Biochemist: How does a binder hold a site that combines a β-strand, whose backbone needs hydrogen-bond partners, with a largely hydrophobic helix face? The target is UDP-glucoronosyl and UDP-glucosyl transferase from Pedobacter westerhofensis.

Its sequence is: MKYASVYVTNGGYGGTMLSITQQLPMLAAGLHEGKNEICARIGYFKIGIDLKTETPAPHAIYQGVREILKNKEYKENVTRLAEKINSYDSNKLCADYIEELID

The starting minibinder, of 76 residues, is: GPNYDFSPDPEIRRAQFRIVDIFESYSNVTVLSIRPVEVEDIEGGRPVVRVLVVLRVIIDGEPVRLIFELEVVPLN

This is the structural model for those sequences.
Amino acid sequence: MKYASVYVTNGGYGGTMLSITQQLPMLAAGLHEGKNEICARIGYFKIGIDLKTETPAPHAIYQGVREILKNKEYKENVTRLAEKINSYDSNKLCADYIEELID
Amino acid sequence: GPNYDFSPDPEIRRAQFRIVDIFESYSNVTVLSIRPVEVEDIEGGRPVVRVLVVLRVIIDGEPVRLIFELEVVPLN
């Protein structure tokens, strides 16, 4: 039986791109070194939820996951974005890498 | 089965054990995988090790995979 998957990111570019190419909606939790801007875009484009903290409490993570699973829009949006990006060469290698970690 | 790939660095390995213990203290959480990924020097000259953790979490009776990217900053 397959499981729904959610990626918890701090808003780093590499981790965010990896999540997108894997079509994983996100919980974003980063504020410094420009990461707040990436996290804000994750929320704005509704490919995840910007938790607006670097230290999300377990309750906030729990509620964020529930919202992502309840509302199909997040998965649909990240899937569309992934399709646009996956036509470019370097992102596929990153996607293969994360699949090894999950198995 | 779980894939525990612990760092040879004892400080990082100790942090990885603590991470597993914390997550598995929740009755609805199982750690499926934990491994260190690339060391980056982005915190003012100190090495930063990222740890990728894959969890199985039961939420509203359904299994969900959560993938955490965590930073471990070795001190001392």
């Amino acid at each position: 039986m397959k499981y729904a998957s959610v990626y918890v990111t701090n808003g780093g570019y590499g981790g965010t791109m990896l999540s997108i190419t894997q079509q994983l909606p996100m919980l974003a939790a980063g504020l410094h070194e420009g990461k707040n801007e990436i996290c804000a875009r994750i929320g704005y484009f509704k490919i995840g939820i910007d938790l607006k903290t670097e230290t999300p409490a377990p309750h906030a993570i729990y509620q964020g996951v529930r919202e992502i699973l309840k509302n199909k829009e997040y998965k649909e949006n990240v899937t569309r974005l992934a399709e646009k990006i996956n036509s470019y060469d370097s992102n596929k290698l990153c996607a293969d890498y994360i699949e090894e970690l999950i198995d | 089965g779980p894939n525990y790939d612990f760092s040879p660095d004892p400080e990082i390995r100790r942090a990885q054990f603590r991470i597993v213990d914390i997550f598995e203290s929740y009755s609805n959480v199982t750690v499926l995988s934990i491994r260190p990924v690339e060391v980056e020097d982005i915190e003012g000259g100190r090495p930063v090790v990222r740890v990728l953790v894959v969890l199985r979490v039961i939420i509203d009776g359904e299994p969900v995979r959560l993938i955490f990217e965590l930073e471990v900053v070795p001190l001392n």

Structural biologist: The binder's fourth strand pairs with target A4, V6 and V8, while its nonpolar side chains meet I61, Y62, V65 and L69 on the target helix. All structures and outcomes here are computed, not measured. Each mutant is built on and compared with the reference, the best design so far.

Biochemist: What do I59M and R65E do?

Structural biologist: Binder I59, in strand 3, touches target Y62, V65 and R66, and R65, in strand 4, lies against target Y3 and S5. Predicted binding is essentially unchanged, so the reference stays. E65 adds a hydrogen bond to target S5 while M59 loses target R66, changes that may offset each other.

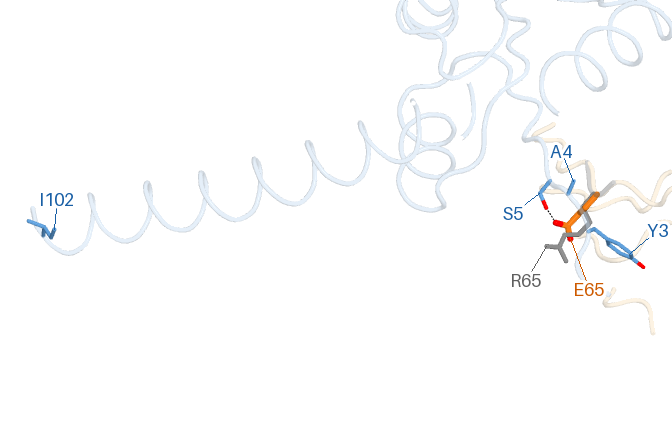
R65E, with the old side chain gray, the new one orange, and target Y3, A4, S5 and I102 blue. Here and below, any dashes link polar atoms that lie close in one sampled model; a bond that most other predictions lack is treated as absent in the text.

Biochemist: And Y26E, V57I and L66I?

Structural biologist: Y26, in the binder's helix, grazes target P58, V57 in strand 3 has no steady partner, and L66 in strand 4 touches target V6 and V65. The predicted effect is positive, and this becomes the reference. The binder shifts, I66 keeps both partners, and I57 reaches target V65. Fuller hydrophobic packing may help, though no substitution is isolated.

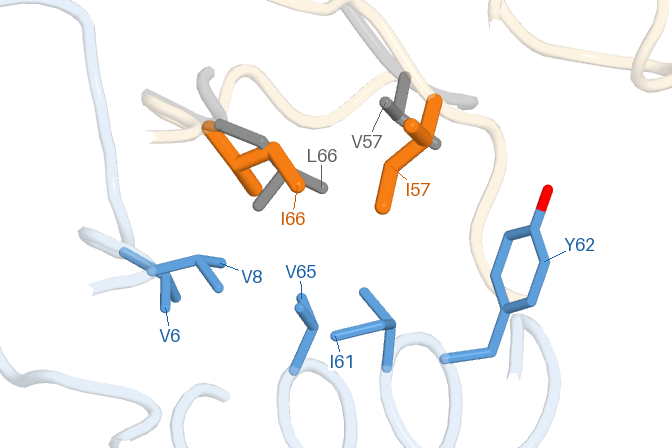
L66I and V57I beside target V6, V8, I61, Y62 and V65.

Biochemist: What about R56N with R65E?

Structural biologist: In this pose R56, in strand 3, has no lasting contact, and R65 bonds backbone to backbone with target S5. Predicted affinity is lower. The contacts stay the same and don't explain the loss.

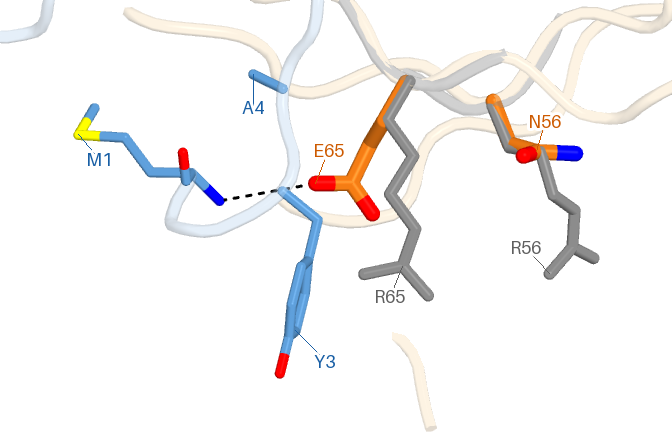
R65E and R56N near target M1, Y3 and A4.

Biochemist: How do L52A and I66V fare?

Structural biologist: L52, in strand 3, brushes target Y7 and L18, while I66 rests on target V6 and V65. There is a large predicted loss, and the binder cannot be placed reliably. Both side chains shrink, perhaps leaving gaps in the interface or the binder's own core.

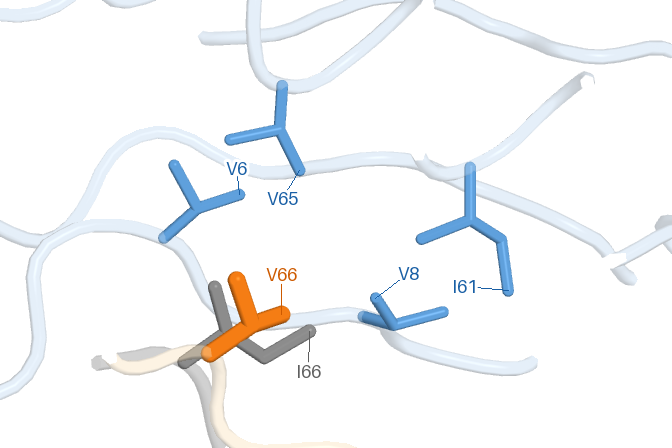
I66V with target V6, V8, I61 and V65.

Biochemist: What of two charge reversals, R50E and E69K?

Structural biologist: R50, in strand 3, skims target G15. E69, in strand 4, hydrogen-bonds to target Y7 and T9 and to the backbone of V8 and N10. The pair is predicted to destabilize the complex greatly, and no dependable pose emerges. Lysine cannot accept hydrogen bonds as a carboxylate does, but either reversal could be responsible.

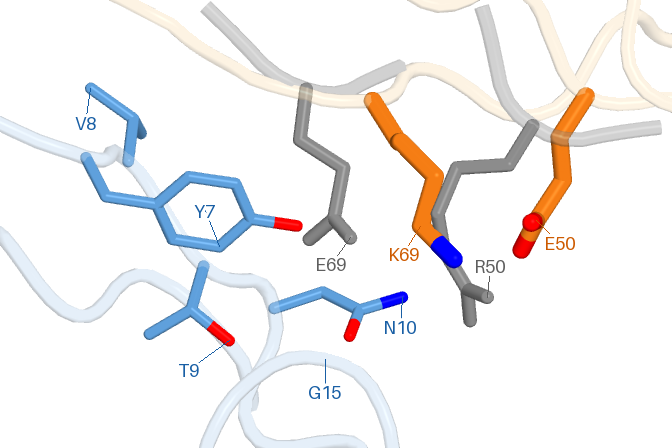
E69K and R50E near target Y7, T9, N10 and G15.

Biochemist: And E26W with S27F?

Structural biologist: E26 only grazes target P58, and S27, in the adjoining loop, has no steady partner. Predicted binding is stronger, and both substitutions carry forward. W26 lies against target P58 and I61, and the F27 backbone hydrogen-bonds to target Y62. Covering more of the target helix probably helps.

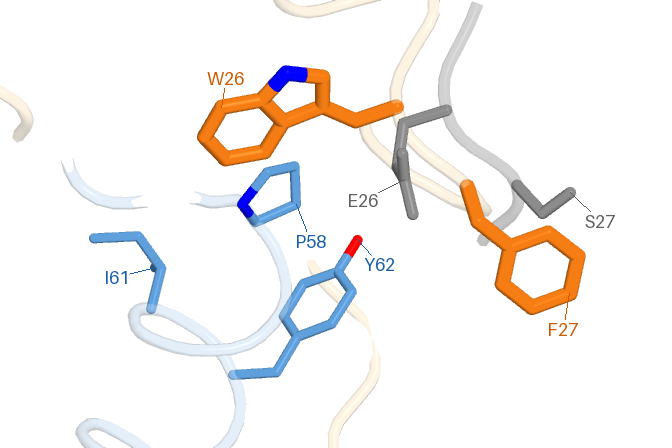
E26W and S27F beside target P58, I61 and Y62.

Biochemist: What happens with E69S and E71S?

Structural biologist: E69 has its network around target Y7 and T9, while E71, further along strand 4, bonds to target N10 and forms a salt bridge with target K35. The predicted effect is negative. S69 retains target Y7 and V8 but loses T9 and N10, and S71 has no salt bridge. Serine seems too short, and lacks the charge.

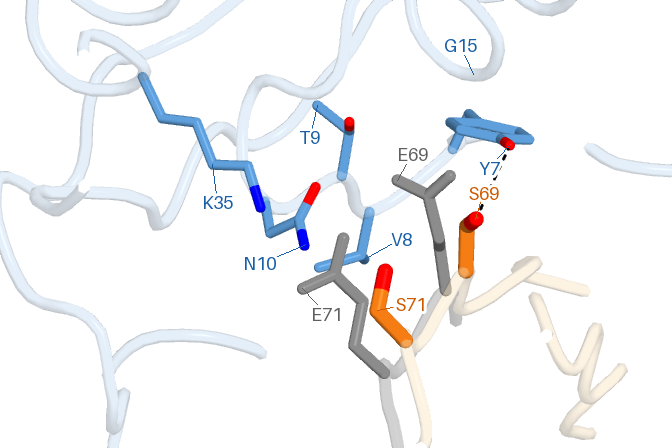
E69S and E71S with target Y7, T9, N10 and K35.

Biochemist: What about V51R with R65E?

Structural biologist: V51, in strand 3, makes no steady contact, and R65 has its backbone bond to target S5. This is a predicted gain and the new reference. In a shifted pose, E65 pairs with the backbone of target A4 and V6, touches Y3 and hydrogen-bonds to S5. Binder I22 and F27 reach target P58. R51 finds no partner, yet R65E brings no gain in its earlier pairings, so the benefit may depend on context.

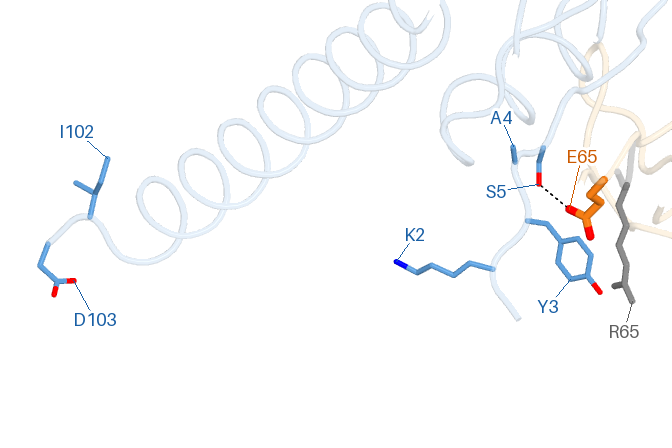
R65E near target Y3, A4, S5 and I102.

Biochemist: And R50A with E65L?

Structural biologist: R50 now rests on target G14, and E65 holds the contacts just described. Predicted affinity is far lower. The binder moves, A50 loses target G14, L65 loses target Y3, and binder P63 unpairs from target A4. Removing long polar side chains may disturb the strand alignment.

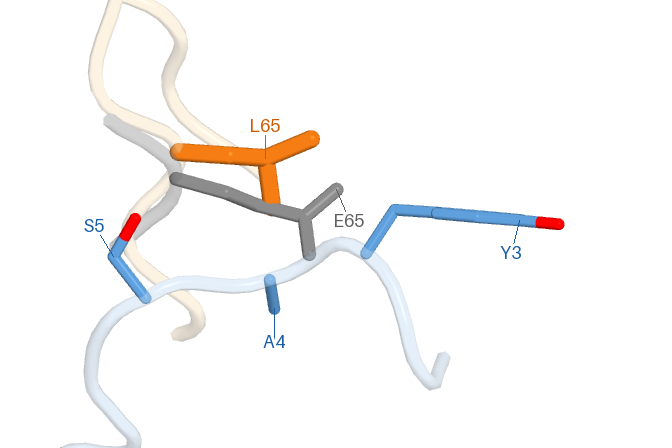
E65L beside target Y3, A4 and S5.

Biochemist: What do F23G and L32K do?

Structural biologist: F23, in the helix, lightly touches target Y62, and L32, in strand 2, brushes target M1 and Y3. Predicted binding is weaker. Neither replacement holds a contact, and binder F27 trades target P58 and H59 for V65. Glycine may loosen the helix that positions that loop.

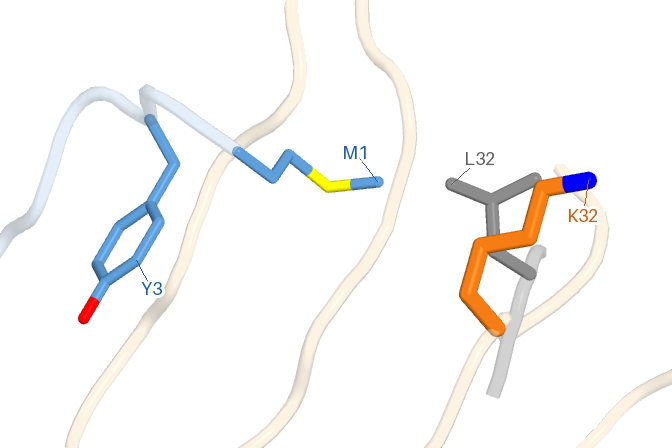
L32K near target M1 and Y3.

Biochemist: How about W26E and E62Q?

Structural biologist: W26 sits on target P58, and binder E62, in strand 4, skims target A4 and L69. The pair is predicted to stabilize the complex and joins the reference. E26 has no steady contact and Q62 remains peripheral, so the contacts offer no explanation. The tryptophan appears dispensable here.

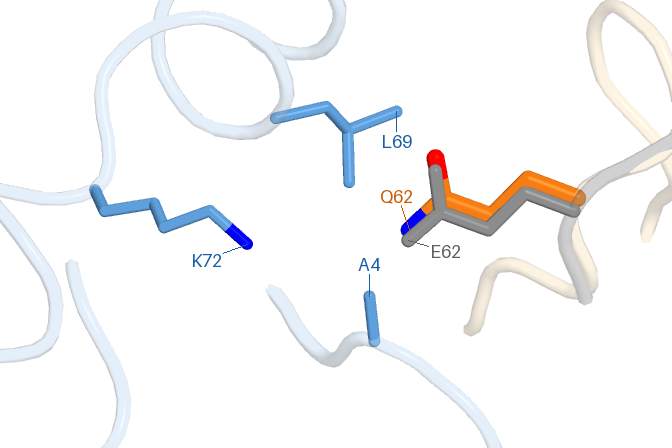
E62Q with target A4, L69 and K72.

Biochemist: And R56I with V64M?

Structural biologist: R56 now leans on target Y3, and V64, in strand 4, on target L69. The result is a predicted loss. I56 keeps its partner and M64 adds target A4, V6 and V65, but binder P63 loses its backbone bond to target A4. The extra bulk may pry the strands apart.

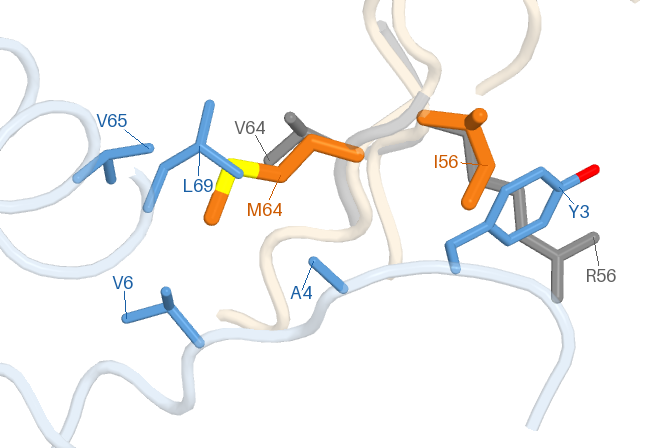
V64M and R56I beside target Y3, A4, V6, V65 and L69.

Biochemist: What comes of F27T, D41A and E69W?

Structural biologist: F27 covers target P58, H59 and Y62, D41 in strand 2 grazes target G14, and E69 bonds to target Y7 and T9. The predicted effect is strongly negative. T27 and A41 hold no contacts, and W69 touches target Y7 and G15 without the side-chain hydrogen bonds. Lost aromatic cover and lost polar bonds could both matter.

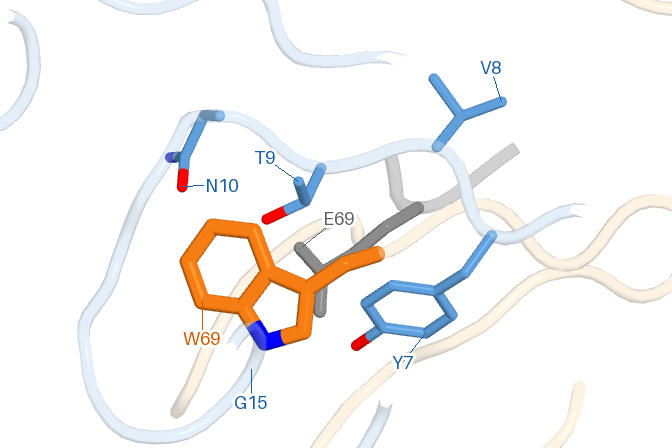
E69W near target Y7, T9, N10 and G15.

Biochemist: And Q62Y, E65Q and E69W?

Structural biologist: Q62 brushes target A4 and L69, E65 bonds to target S5, and E69 to target Y7 and T9. Predicted binding is much weaker. The new tyrosine has no steady partner and Q65 preserves the glutamate's contacts, while W69 keeps its backbone pairing but loses target Y7 and T9. That makes E69W the likeliest cause, though it is not isolated.

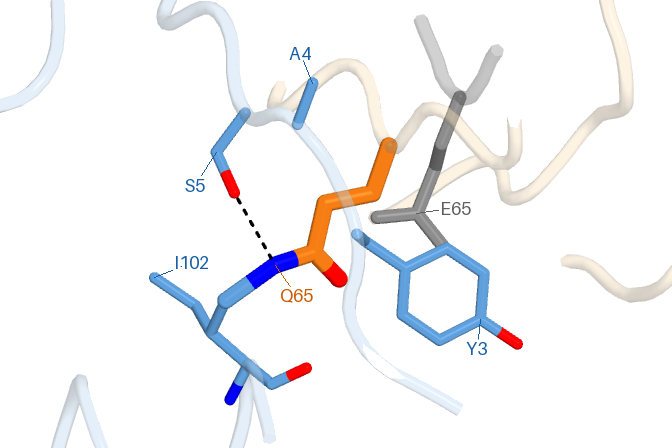
E65Q with target Y3, A4, S5 and I102.

Biochemist: What about F27W and R50D?

Structural biologist: F27 lies on target P58, H59 and Y62, and R50 on target G14. The predicted loss is large. The pose changes, with W27 on target P58 and I61 and D50 out of steady contact. The bigger ring may fit differently, or the short aspartate may lack arginine's reach.

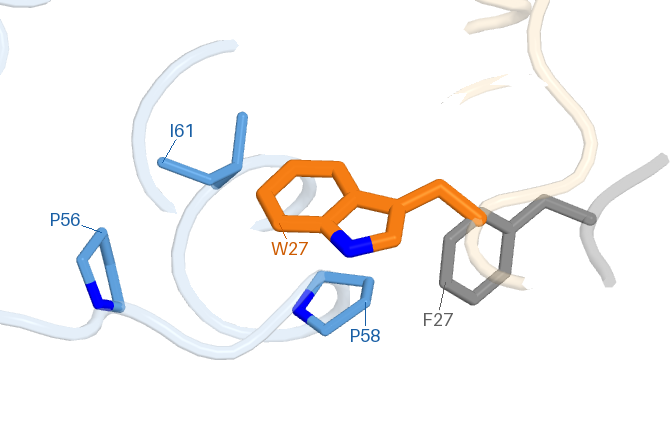
F27W near target P56, P58 and I61, with the old binder overlaid on the new pose.

Biochemist: How do I59W, P63Y and E65N fare?

Structural biologist: I59 touches target Y62, P63 in strand 4 meets target M1 and Y3, and E65 lies along target Y3 and S5. Predicted affinity is lower. Y63 keeps the same partners, W59 adds target V65 and R66, and N65 adds target I102. However, binder V29 and F68 lose target Y62 and I61 respectively, so larger residues may displace useful packing.

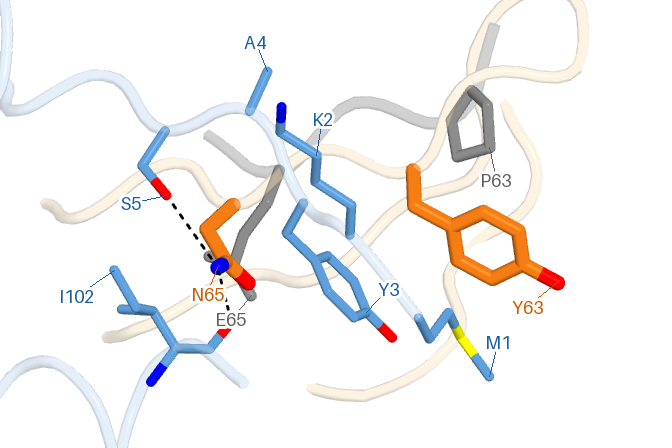
E65N and P63Y beside target M1, Y3, S5 and I102.

Biochemist: And R50P with F68H?

Structural biologist: R50 contacts target G14, and F68, in strand 4, spans target V8 and I61. The mutant is predicted to destabilize the complex severely. The binder shifts, P50 meets target G15, and H68 keeps only target V8. Proline may distort strand 3, and the more polar histidine probably suits this hydrophobic patch less well.

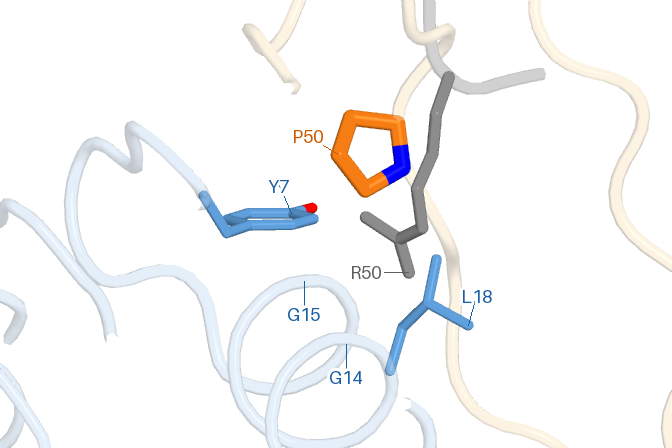
R50P near target Y7, G14, G15 and L18.

Biochemist: Which design is best overall?

Structural biologist: The reference reached with W26E and E62Q, whose predicted binding is far stronger than the start's, with a confidently modelled interface. Relative to the start it carries Y26E, S27F, V51R, V57I, E62Q, R65E and L66I.

Its sequence is: GPNYDFSPDPEIRRAQFRIVDIFESEFNVTVLSIRPVEVEDIEGGRPVVRRLVVLRIIIDGQPVEIIFELEVVPLN

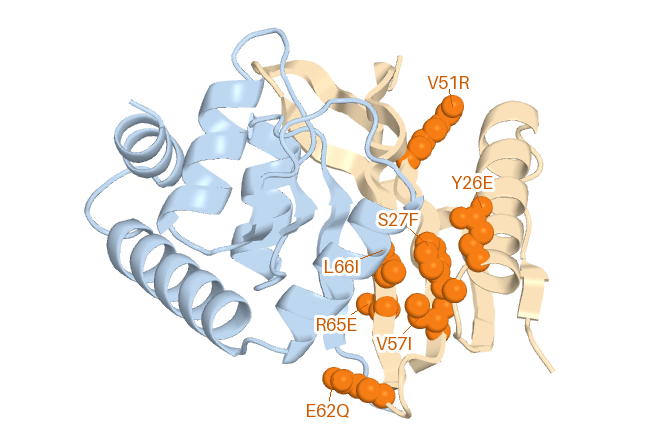
The whole final complex, with the target pale blue, the binder pale orange and the side chains that differ from the start as orange spheres.

Biochemist: So what does this target want from a binder?

Structural biologist: The predictions favor a strand whose backbone, at binder positions 63, 65, 67 and 69, pairs with target A4, V6 and V8. Along it they favor glutamate at 69 to accept hydrogen bonds from target Y7 and T9, and a polar residue such as glutamate at 65 for target S5.

Hydrophobic side chains supply much of the rest: binder V64, I66 and F68 meet target L69, V65 and I61 respectively, and binder I67 meets target Y7. Binder F27, helped by I22, V29 and I59, covers the target helix around P58 and Y62. At the edges, binder D60 forms a salt bridge with target R66, and arginine at 50 seems worth keeping beside target G14, since every mutant replacing it shows a large predicted loss.

The predictions disfavor losing the carboxylate at 69, trimming the hydrophobic residues at 52 and 66 together, and adding bulk that gains contacts at the expense of strand pairing or existing packing. Because every mutant combines substitutions, each preference for a single position remains an inference.